Interviewer: A tryptophan sits in a loop of our target, a YdhG-like domain-containing protein from Sorangium. How does the starting nanobody meet it?

Target sequence: MSEDPAVAALLSEYPPAAQQLTLRVRKLLLRIIPDVHEHVFPGWRIISFRMGDAQKHQICWLAPQRFGVNLGFEHGAELPDPGGLLTGDAKRARNVHIRSAKDVDVAKIAALVAAAVELRRDR

Starting nanobody: QVQLVESGGGLVQPGGSLRLSCAASGFAFDDEDIKLIGWFRQAPGQGLEAVAAISIAFGRIYYADSVKGRFTISRDNSKNTLYLQMNSLRAEDTAVYYCAANEGPVDVYDPGYTYWGQGTLVTVSS

Predicted complex (target, then binder):
């Protein structure tokens, strides 16, 4: 599943269900984000996903939780969300709260990620 | 010309409290170009230690284990000010405290933040 020692080390701090949900969403993100660059921030306890060589252009991140994982979008307020997945009232950032396997709605998550990719290309 | 200016340091007895302030100019804390803001400290003869920080990019707050439950980081965007409330102070909290900010995400304890204040001295002594 994970071949990245930094990812394994981060996830070892969390219960198995949270690990499995995080790895499921991670696998999807690695598949659908073009030219993806993954970076673990151990101090922040997150996995960041960027597109291409633009080091400042983060697409999303995964923040493991005790009972699941949050999928965060830095400019989430600008994303179309017909599926109603995004939560939060911050100026820009939004999160998808994933707490069980049923919350891993591949089509809806992929649509949000694709929109986020297009938003960064326009900037 | 981002500037960070710390204030609120001083001499305090063990068990006491202080509130540090960091006034920012040249950017706003809700500016999308600044992703990380926080407090570091350097005790005499020691290296820099990350004390508390906010990742705006990731929506996370970090506290060093040595300060959890005693220190609280917060910010007031209307005053463009970052705070560190320090309660139950101990002698080992004696240090120069620095405010720092960074445009891109680095790990919390990375000393490579781009912007630093001048520091404010906190002395915890009888």
């Amino acid at each position: 599943m994970s071949e990245d020692p930094a990812v394994a080390a981060l996830l070892s701090e969390y219960p198995p269900a949270a690990q499995q949900l995080t790895l499921r969403v991670r696998k999807l993100l690695l598949r659908i984000i073009p030219d993806v660059h993954e970076h673990v921030f151990p101090g922040w306890r997150i996995i960041s996903f960027r597109m291409g060589d633009a080091q400042k252009h983060q697409i999303c991140w995964l923040a493991p939780q005790r009972f699941g994982v949050n999928l965060g979008f830095e400019h989430g307020a600008e994303l179309p969300d017909p599926g109603g997945l995004l939560t939060g009232d911050a100026k820009r950032a939004r999160n998808v709260h994933i707490r069980s396997a049923k919350d891993v709605d591949v089509a809806k998550i992929a649509a949000l990620v694709a929109a986020a990719v297009e938003l960064r290309r326009d900037r | 010309q981002v500037q960070l200016v710390e204030s609120g340091g001083g001499l305090v007895q063990p068990g006491g409290s202080l509130r540090l302030s960091c006034a920012a100019s040249g950017f706003a804390f809700d500016d999308e170009d600044i992703k990380l803001i926080g407090w570091f400290r350097q005790a005499p003869g020691q290296g820099l230690e990350a004390v508390a920080a906010i990742s705006i990019a990731f929506g996370r707050i970090y506290y060093a284990d040595s300060v959890k439950g005693r220190f609280t980081i917060s910010r007031d965007n209307s005053k463009n000010t970052l705070y560190l409330q320090m309660n139950s102070l101990r002698a080992e909290d004696t240090a120069v405290y620095y405010c720092a900010a960074n445009e891109g995400p680095v790990d919390v304890y990375d000393p490579g933040y781009t912007y630093w204040g001048q520091g404010t001295l906190v002395t915890v002594s009888s």

Designer: That is the target's W44, and all three binder CDR loops touch it. CDR1 also forms salt bridges with target E74, K91 and R123. Every structure and binding verdict here comes from computation, not experiment.

Interviewer: What happens with R60→Y and Y62→I in the binder's CDR2?

Designer: The pair is predicted to be severely damaging. Originally both residues rest against target W44, and R60 also touches target I46 and hydrogen-bonds to the W44 backbone. The new design has no reliable pose, so its contacts are unknown.

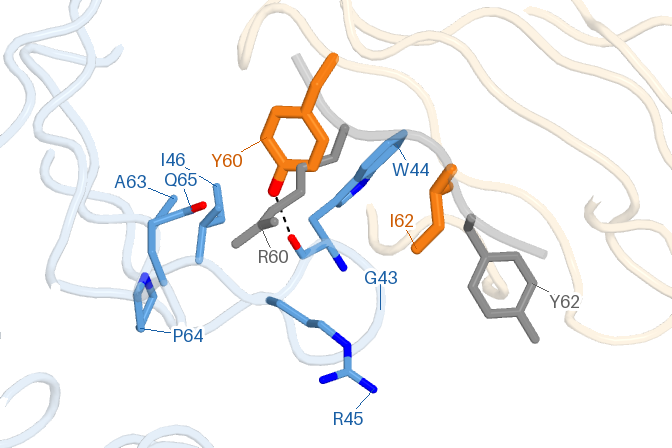
R60→Y and Y62→I near target W44 and I46, with old side chains gray, new ones orange and target residues blue. Throughout, dashed lines are the polar contacts of just the one model drawn; a bond that most other predictions lack is treated as absent in the text.

Interviewer: How about F58→Y in CDR2 with D107→G in CDR3?

Designer: Heavy damage is predicted here too. Binder F58 lies among target F41, W44, I46, S48 and W61, while D107 hydrogen-bonds to the target backbone at G43 and W44. Tyrosine may bury a hydroxyl, and glycine lacks the carboxylate, but neither can be blamed separately, and the pose is uncertain.

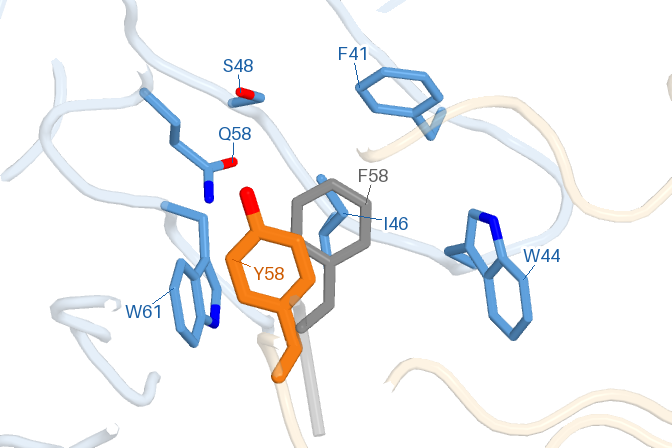
F58→Y, overlaid on the earlier pose, among target F41, W44, I46 and W61.

Interviewer: And K35→E in CDR1 with V108→P in CDR3?

Designer: This design is predicted to be tolerated, without displacing the start. The salt bridge from K35 to target E74 gives way to neighboring negative charges. Proline touches target G43 and W44 as valine does, though binder D107 loses its W44 hydrogen bond and P42 contact. The contacts don't explain why these losses cost so little.

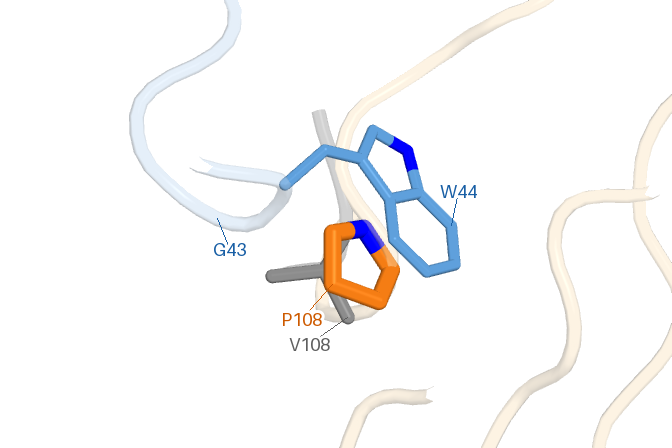
V108→P beside target G43 and W44.

Interviewer: What of I61→L in CDR2 with D107→F?

Designer: They are predicted to be very damaging, and no dependable pose emerges. Binder I61 only grazes target W44, so I suspect the other swap, since a phenyl ring cannot reproduce aspartate's hydrogen bonds.

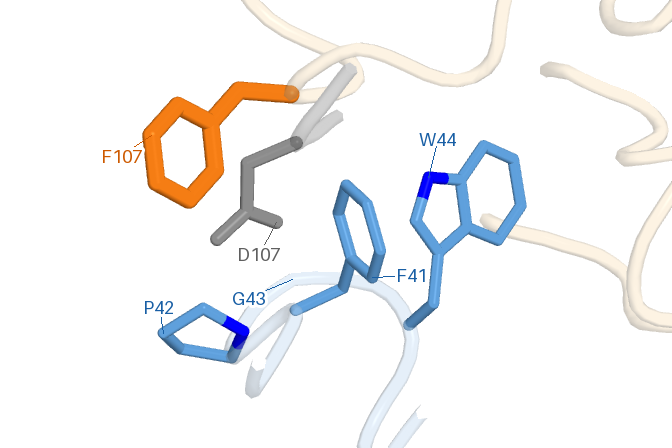
D107→F beside target F41, P42, G43 and W44.

Interviewer: Suppose K35→E comes with R60→L?

Designer: The prediction is that both together are tolerated, about level with the start, which stays. E35 again faces target E74. Leucine keeps contact with target W44 but gives up arginine's hydrogen bond and I46 contact, suggesting that neither that bond nor the K35 salt bridge is essential.

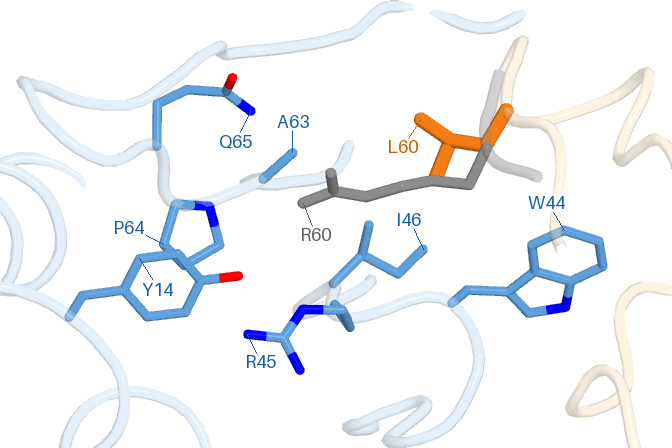
R60→L near target W44, R45 and I46.

Interviewer: What about I54→F and R60→F in CDR2, plus Y109→V in CDR3?

Designer: That combination is predicted to be damaging. In the start, binder I54 just brushes target W44 and Y109 leans on target G43. The added rings might crowd CDR2, or valine might fall short of G43, but the pose is too uncertain to tell.

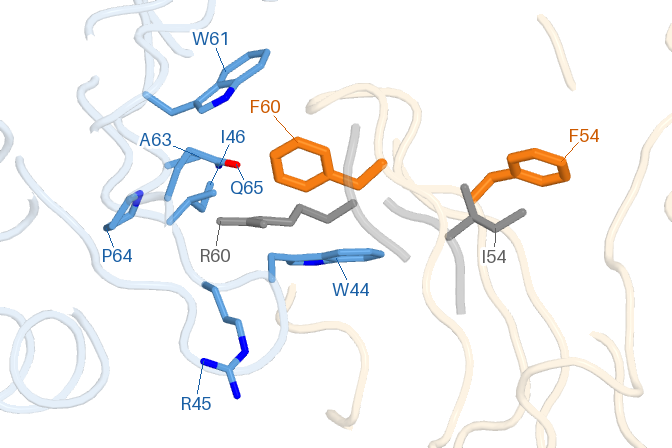
R60→F and I54→F near target W44, I46 and W61.

Interviewer: And R60→T with D107→M?

Designer: Strongly damaging, by prediction, with no trustworthy placement. Threonine lacks arginine's reach, and methionine is a poor partner for the target's backbone amides. Since leucine at 60 appears acceptable, losing D107 is the likelier cause.

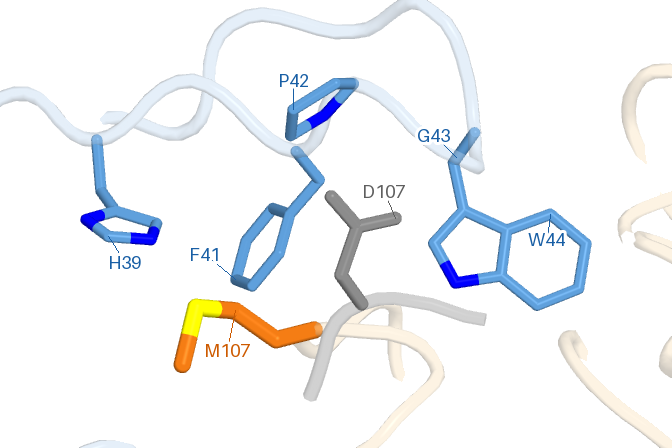
D107→M near target F41, G43 and W44.

Interviewer: How do D30→E in CDR1 and S55→E in CDR2 fare?

Designer: They are predicted to be highly damaging, leaving the pose unresolved. Glutamate could in principle keep the salt bridge from D30 to target K91. Replacing little S55 puts a longer, charged side chain where target W44 sits, which seems harder to accommodate.

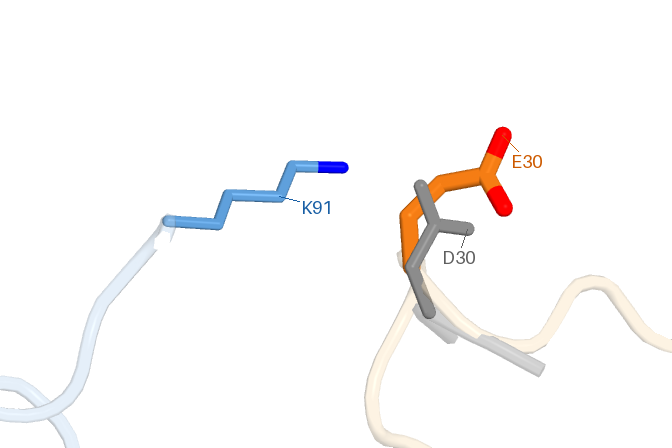
D30→E, overlaid on the earlier pose, beside target K91.

Interviewer: What does G59→D in CDR2 do alongside V108→P?

Designer: The pair is predicted to be advantageous, making this the best design so far, and both swaps carry forward. Glycine has no steady target contact, whereas aspartate lightly touches target A90 and A93. Proline again sits against target G43 and W44, with the same losses at D107. It may stiffen CDR3, but these contacts don't establish where the gain comes from.

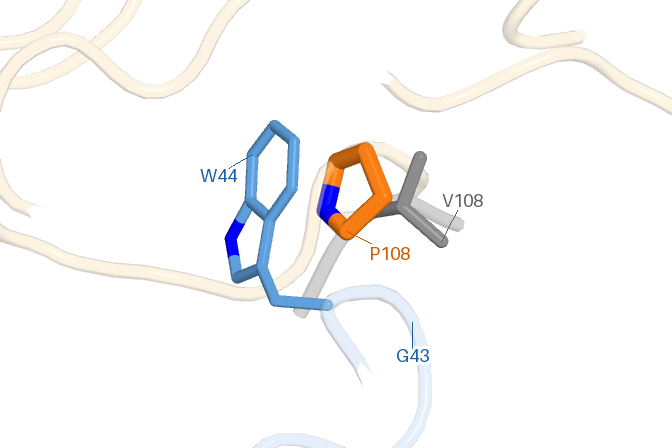
V108→P against target G43 and W44.

Interviewer: From there, what about D30→P and Y62→E?

Designer: The predicted effect is damaging. D30 now has a backbone hydrogen bond to target R92 as well as its K91 salt bridge, and proline keeps neither. E62 still touches target W44, and G43 too, but a carboxylate may suit the tryptophan less than an aromatic ring does.

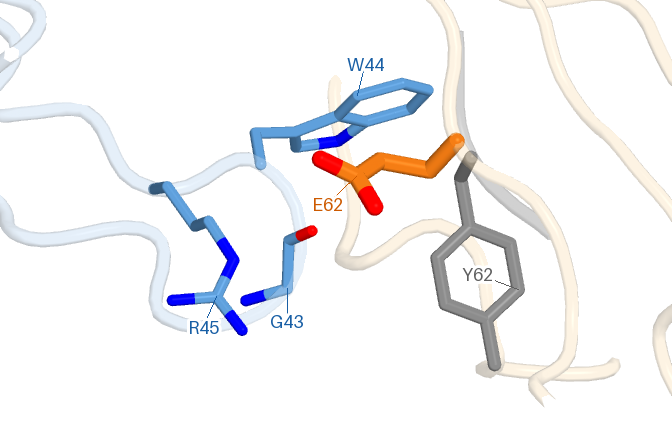
Y62→E near target G43, W44 and R45.

Interviewer: And D30→R, K35→R and D107→S together?

Designer: This design is predicted to be severely damaging. R35 preserves the salt bridge to target E74, but R30 merely skims the like-charged target K91, and serine loses the hydrogen bond to target G43. The pose shifts, bringing binder R60 near another positive charge, target R45. Any of these changes could contribute.

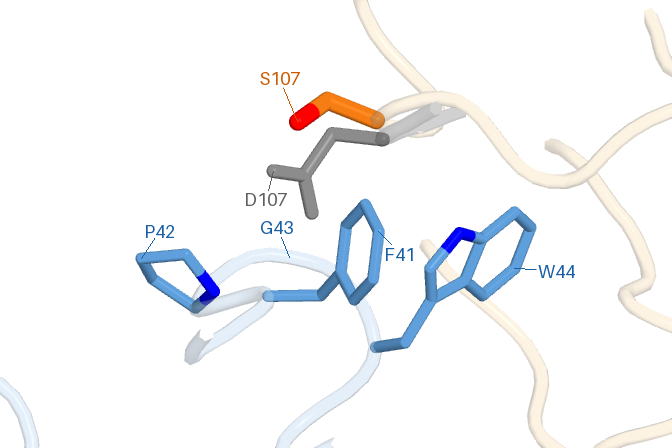
D107→S beside target F41, G43 and W44.

Interviewer: What about S55→F with P105→L in CDR3?

Designer: These are predicted to be advantageous, and both join the best design so far. F55 reaches beyond serine's W44 contact to target I46 and W61, while L105 keeps proline's contact with target F41. Binder F58 leaves F41 and W44 for target G72, A93 and N95, as though the new ring takes over its hydrophobic seat.

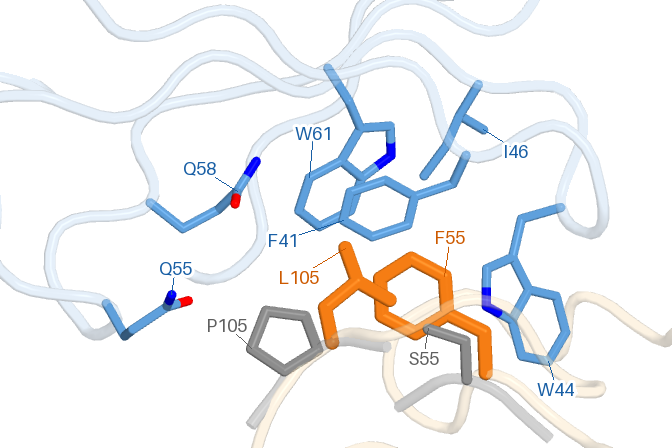
P105→L and S55→F among target F41, W44, I46 and W61.

Interviewer: Suppose F55→S comes with N102→S and V106→R in CDR3?

Designer: The trio is predicted to be advantageous and is kept. With serine back, binder F58 returns to target F41 and W44, and binder D31 gains a backbone hydrogen bond to target R92. Neither residue at 102 has a steady target contact, and R106 bonds to W44 through its backbone just as valine does. No single swap earns the credit, but a ring at 55 appears unnecessary.

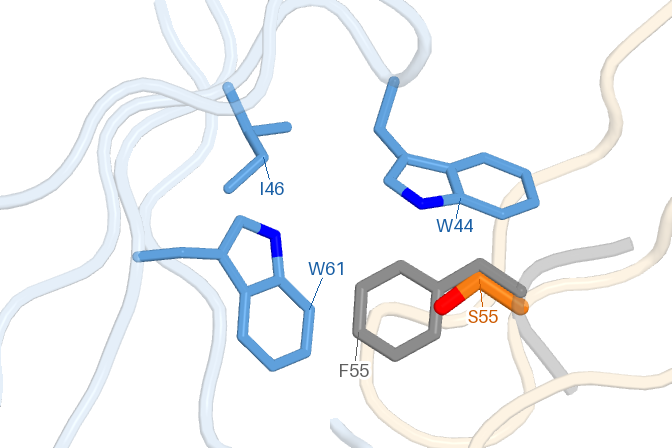
F55→S near target W44, I46 and W61.

Interviewer: How about I54→L with D107→I?

Designer: A large damaging effect is predicted. Position 54 stays on the fringe of target W44. Isoleucine at 107 makes only glancing contacts, and both it and binder Y109 lack the previous hydrogen bonds to the target's G43 backbone. That points toward the missing aspartate.

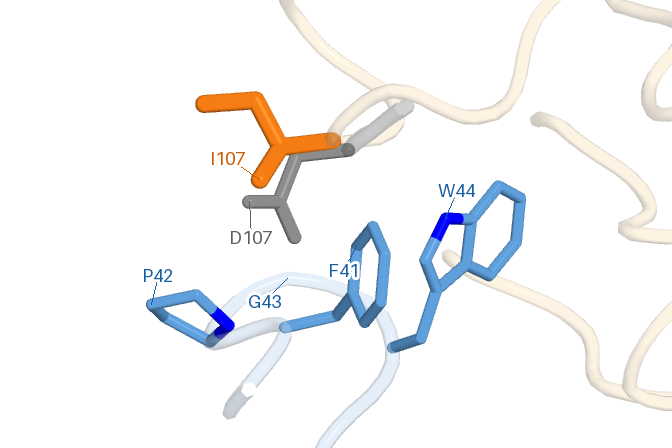
D107→I beside target F41, P42, G43 and W44.

Interviewer: And I56→D with R60→K, both in CDR2?

Designer: Advantageous is the prediction, so this becomes the best design so far. Position 56 hardly meets the target before or after. Lysine retains arginine's packing against target W44 and I46 without the hydrogen bond. Nearby, binder A57 gains a backbone hydrogen bond to target Q58, and binder D59 meets target W61 and hydrogen-bonds to N95. The benefit may come from CDR2 settling differently.

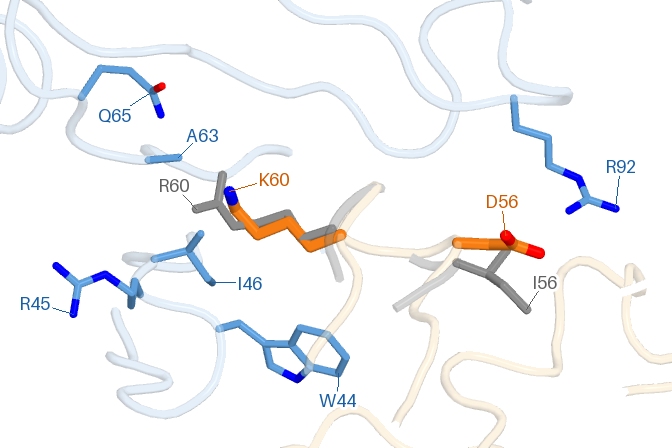
R60→K and I56→D near target W44, I46 and R92.

Interviewer: What happens with D59→G and D107→N?

Designer: They are predicted to be very damaging, with no convincing pose. Glycine removes the side chain that meets target W61, A93 and N95. Asparagine has aspartate's shape without its charge, so it may accept the hydrogen bond from target G43 less well. Either loss could matter.

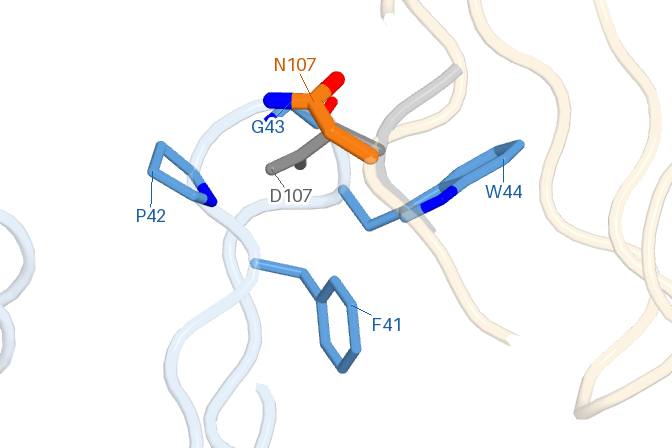
D107→N, overlaid on the earlier pose, near target F41, G43 and W44.

Interviewer: And E32→W in CDR1 with P108→K?

Designer: The pair is predicted to be strongly damaging. Tryptophan trades the salt bridge with target R123 for broader packing that includes L119 and R120. Lysine keeps proline's contacts and adds a hydrogen bond to target G43, and binder D33 gains salt bridges. Yet binder A53, A57 and D59 lose interactions with target W44, E74 and N95, respectively, so disturbing CDR2 may outweigh the additions.

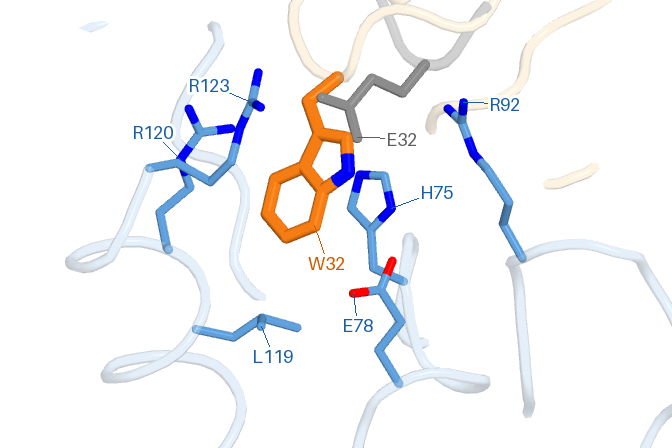
E32→W among target H75, L119, R120 and R123.

Interviewer: Which design comes out best overall?

Designer: The one carrying I56→D, G59→D, R60→K, N102→S, P105→L, V106→R and V108→P. Together they are predicted to be highly advantageous over the start, and the interface is modelled with confidence.

Its sequence: QVQLVESGGGLVQPGGSLRLSCAASGFAFDDEDIKLIGWFRQAPGQGLEAVAAISDAFDKIYYADSVKGRFTISRDNSKNTLYLQMNSLRAEDTAVYYCAASEGLRDPYDPGYTYWGQGTLVTVSS

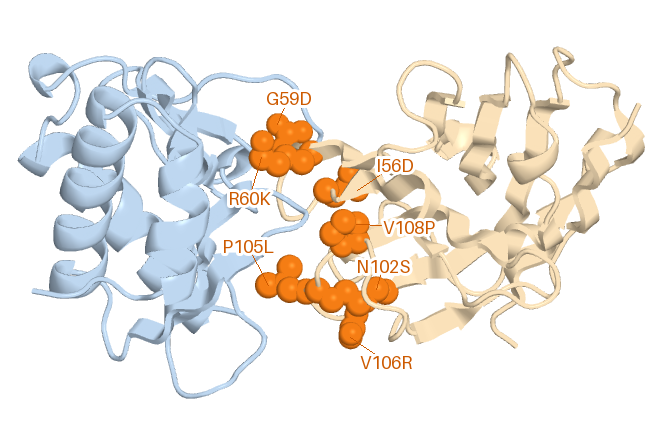
The whole final complex, with the target pale blue, the binder pale orange and side chains that differ from the start as orange spheres.

Interviewer: So what does this target want from a binder?

Designer: The predictions favor surrounding target W44 with binder L36, A53, S55, F58, K60, Y62 and P108, while aspartate at 107 holds the backbone of target G43. Every design replacing that aspartate fares far worse, though each also carries other swaps.

They also favor phenylalanine at binder position 58 on the hydrophobic patch, aspartate at 59 toward target N95, and leucine at 105 against target F41. Position 60 accepts lysine, arginine or leucine, all offering aliphatic carbons to W44, and 55 accepts serine or phenylalanine. At the edge, binder D30 and E32 complement target K91 and R123, while the charge at 35 seems less important.

With the caution that swaps come in groups, the predictions argue against glutamate at binder 55 or 62, aromatic rings at 60, and added contacts that cost CDR2 its fit around the target's W44.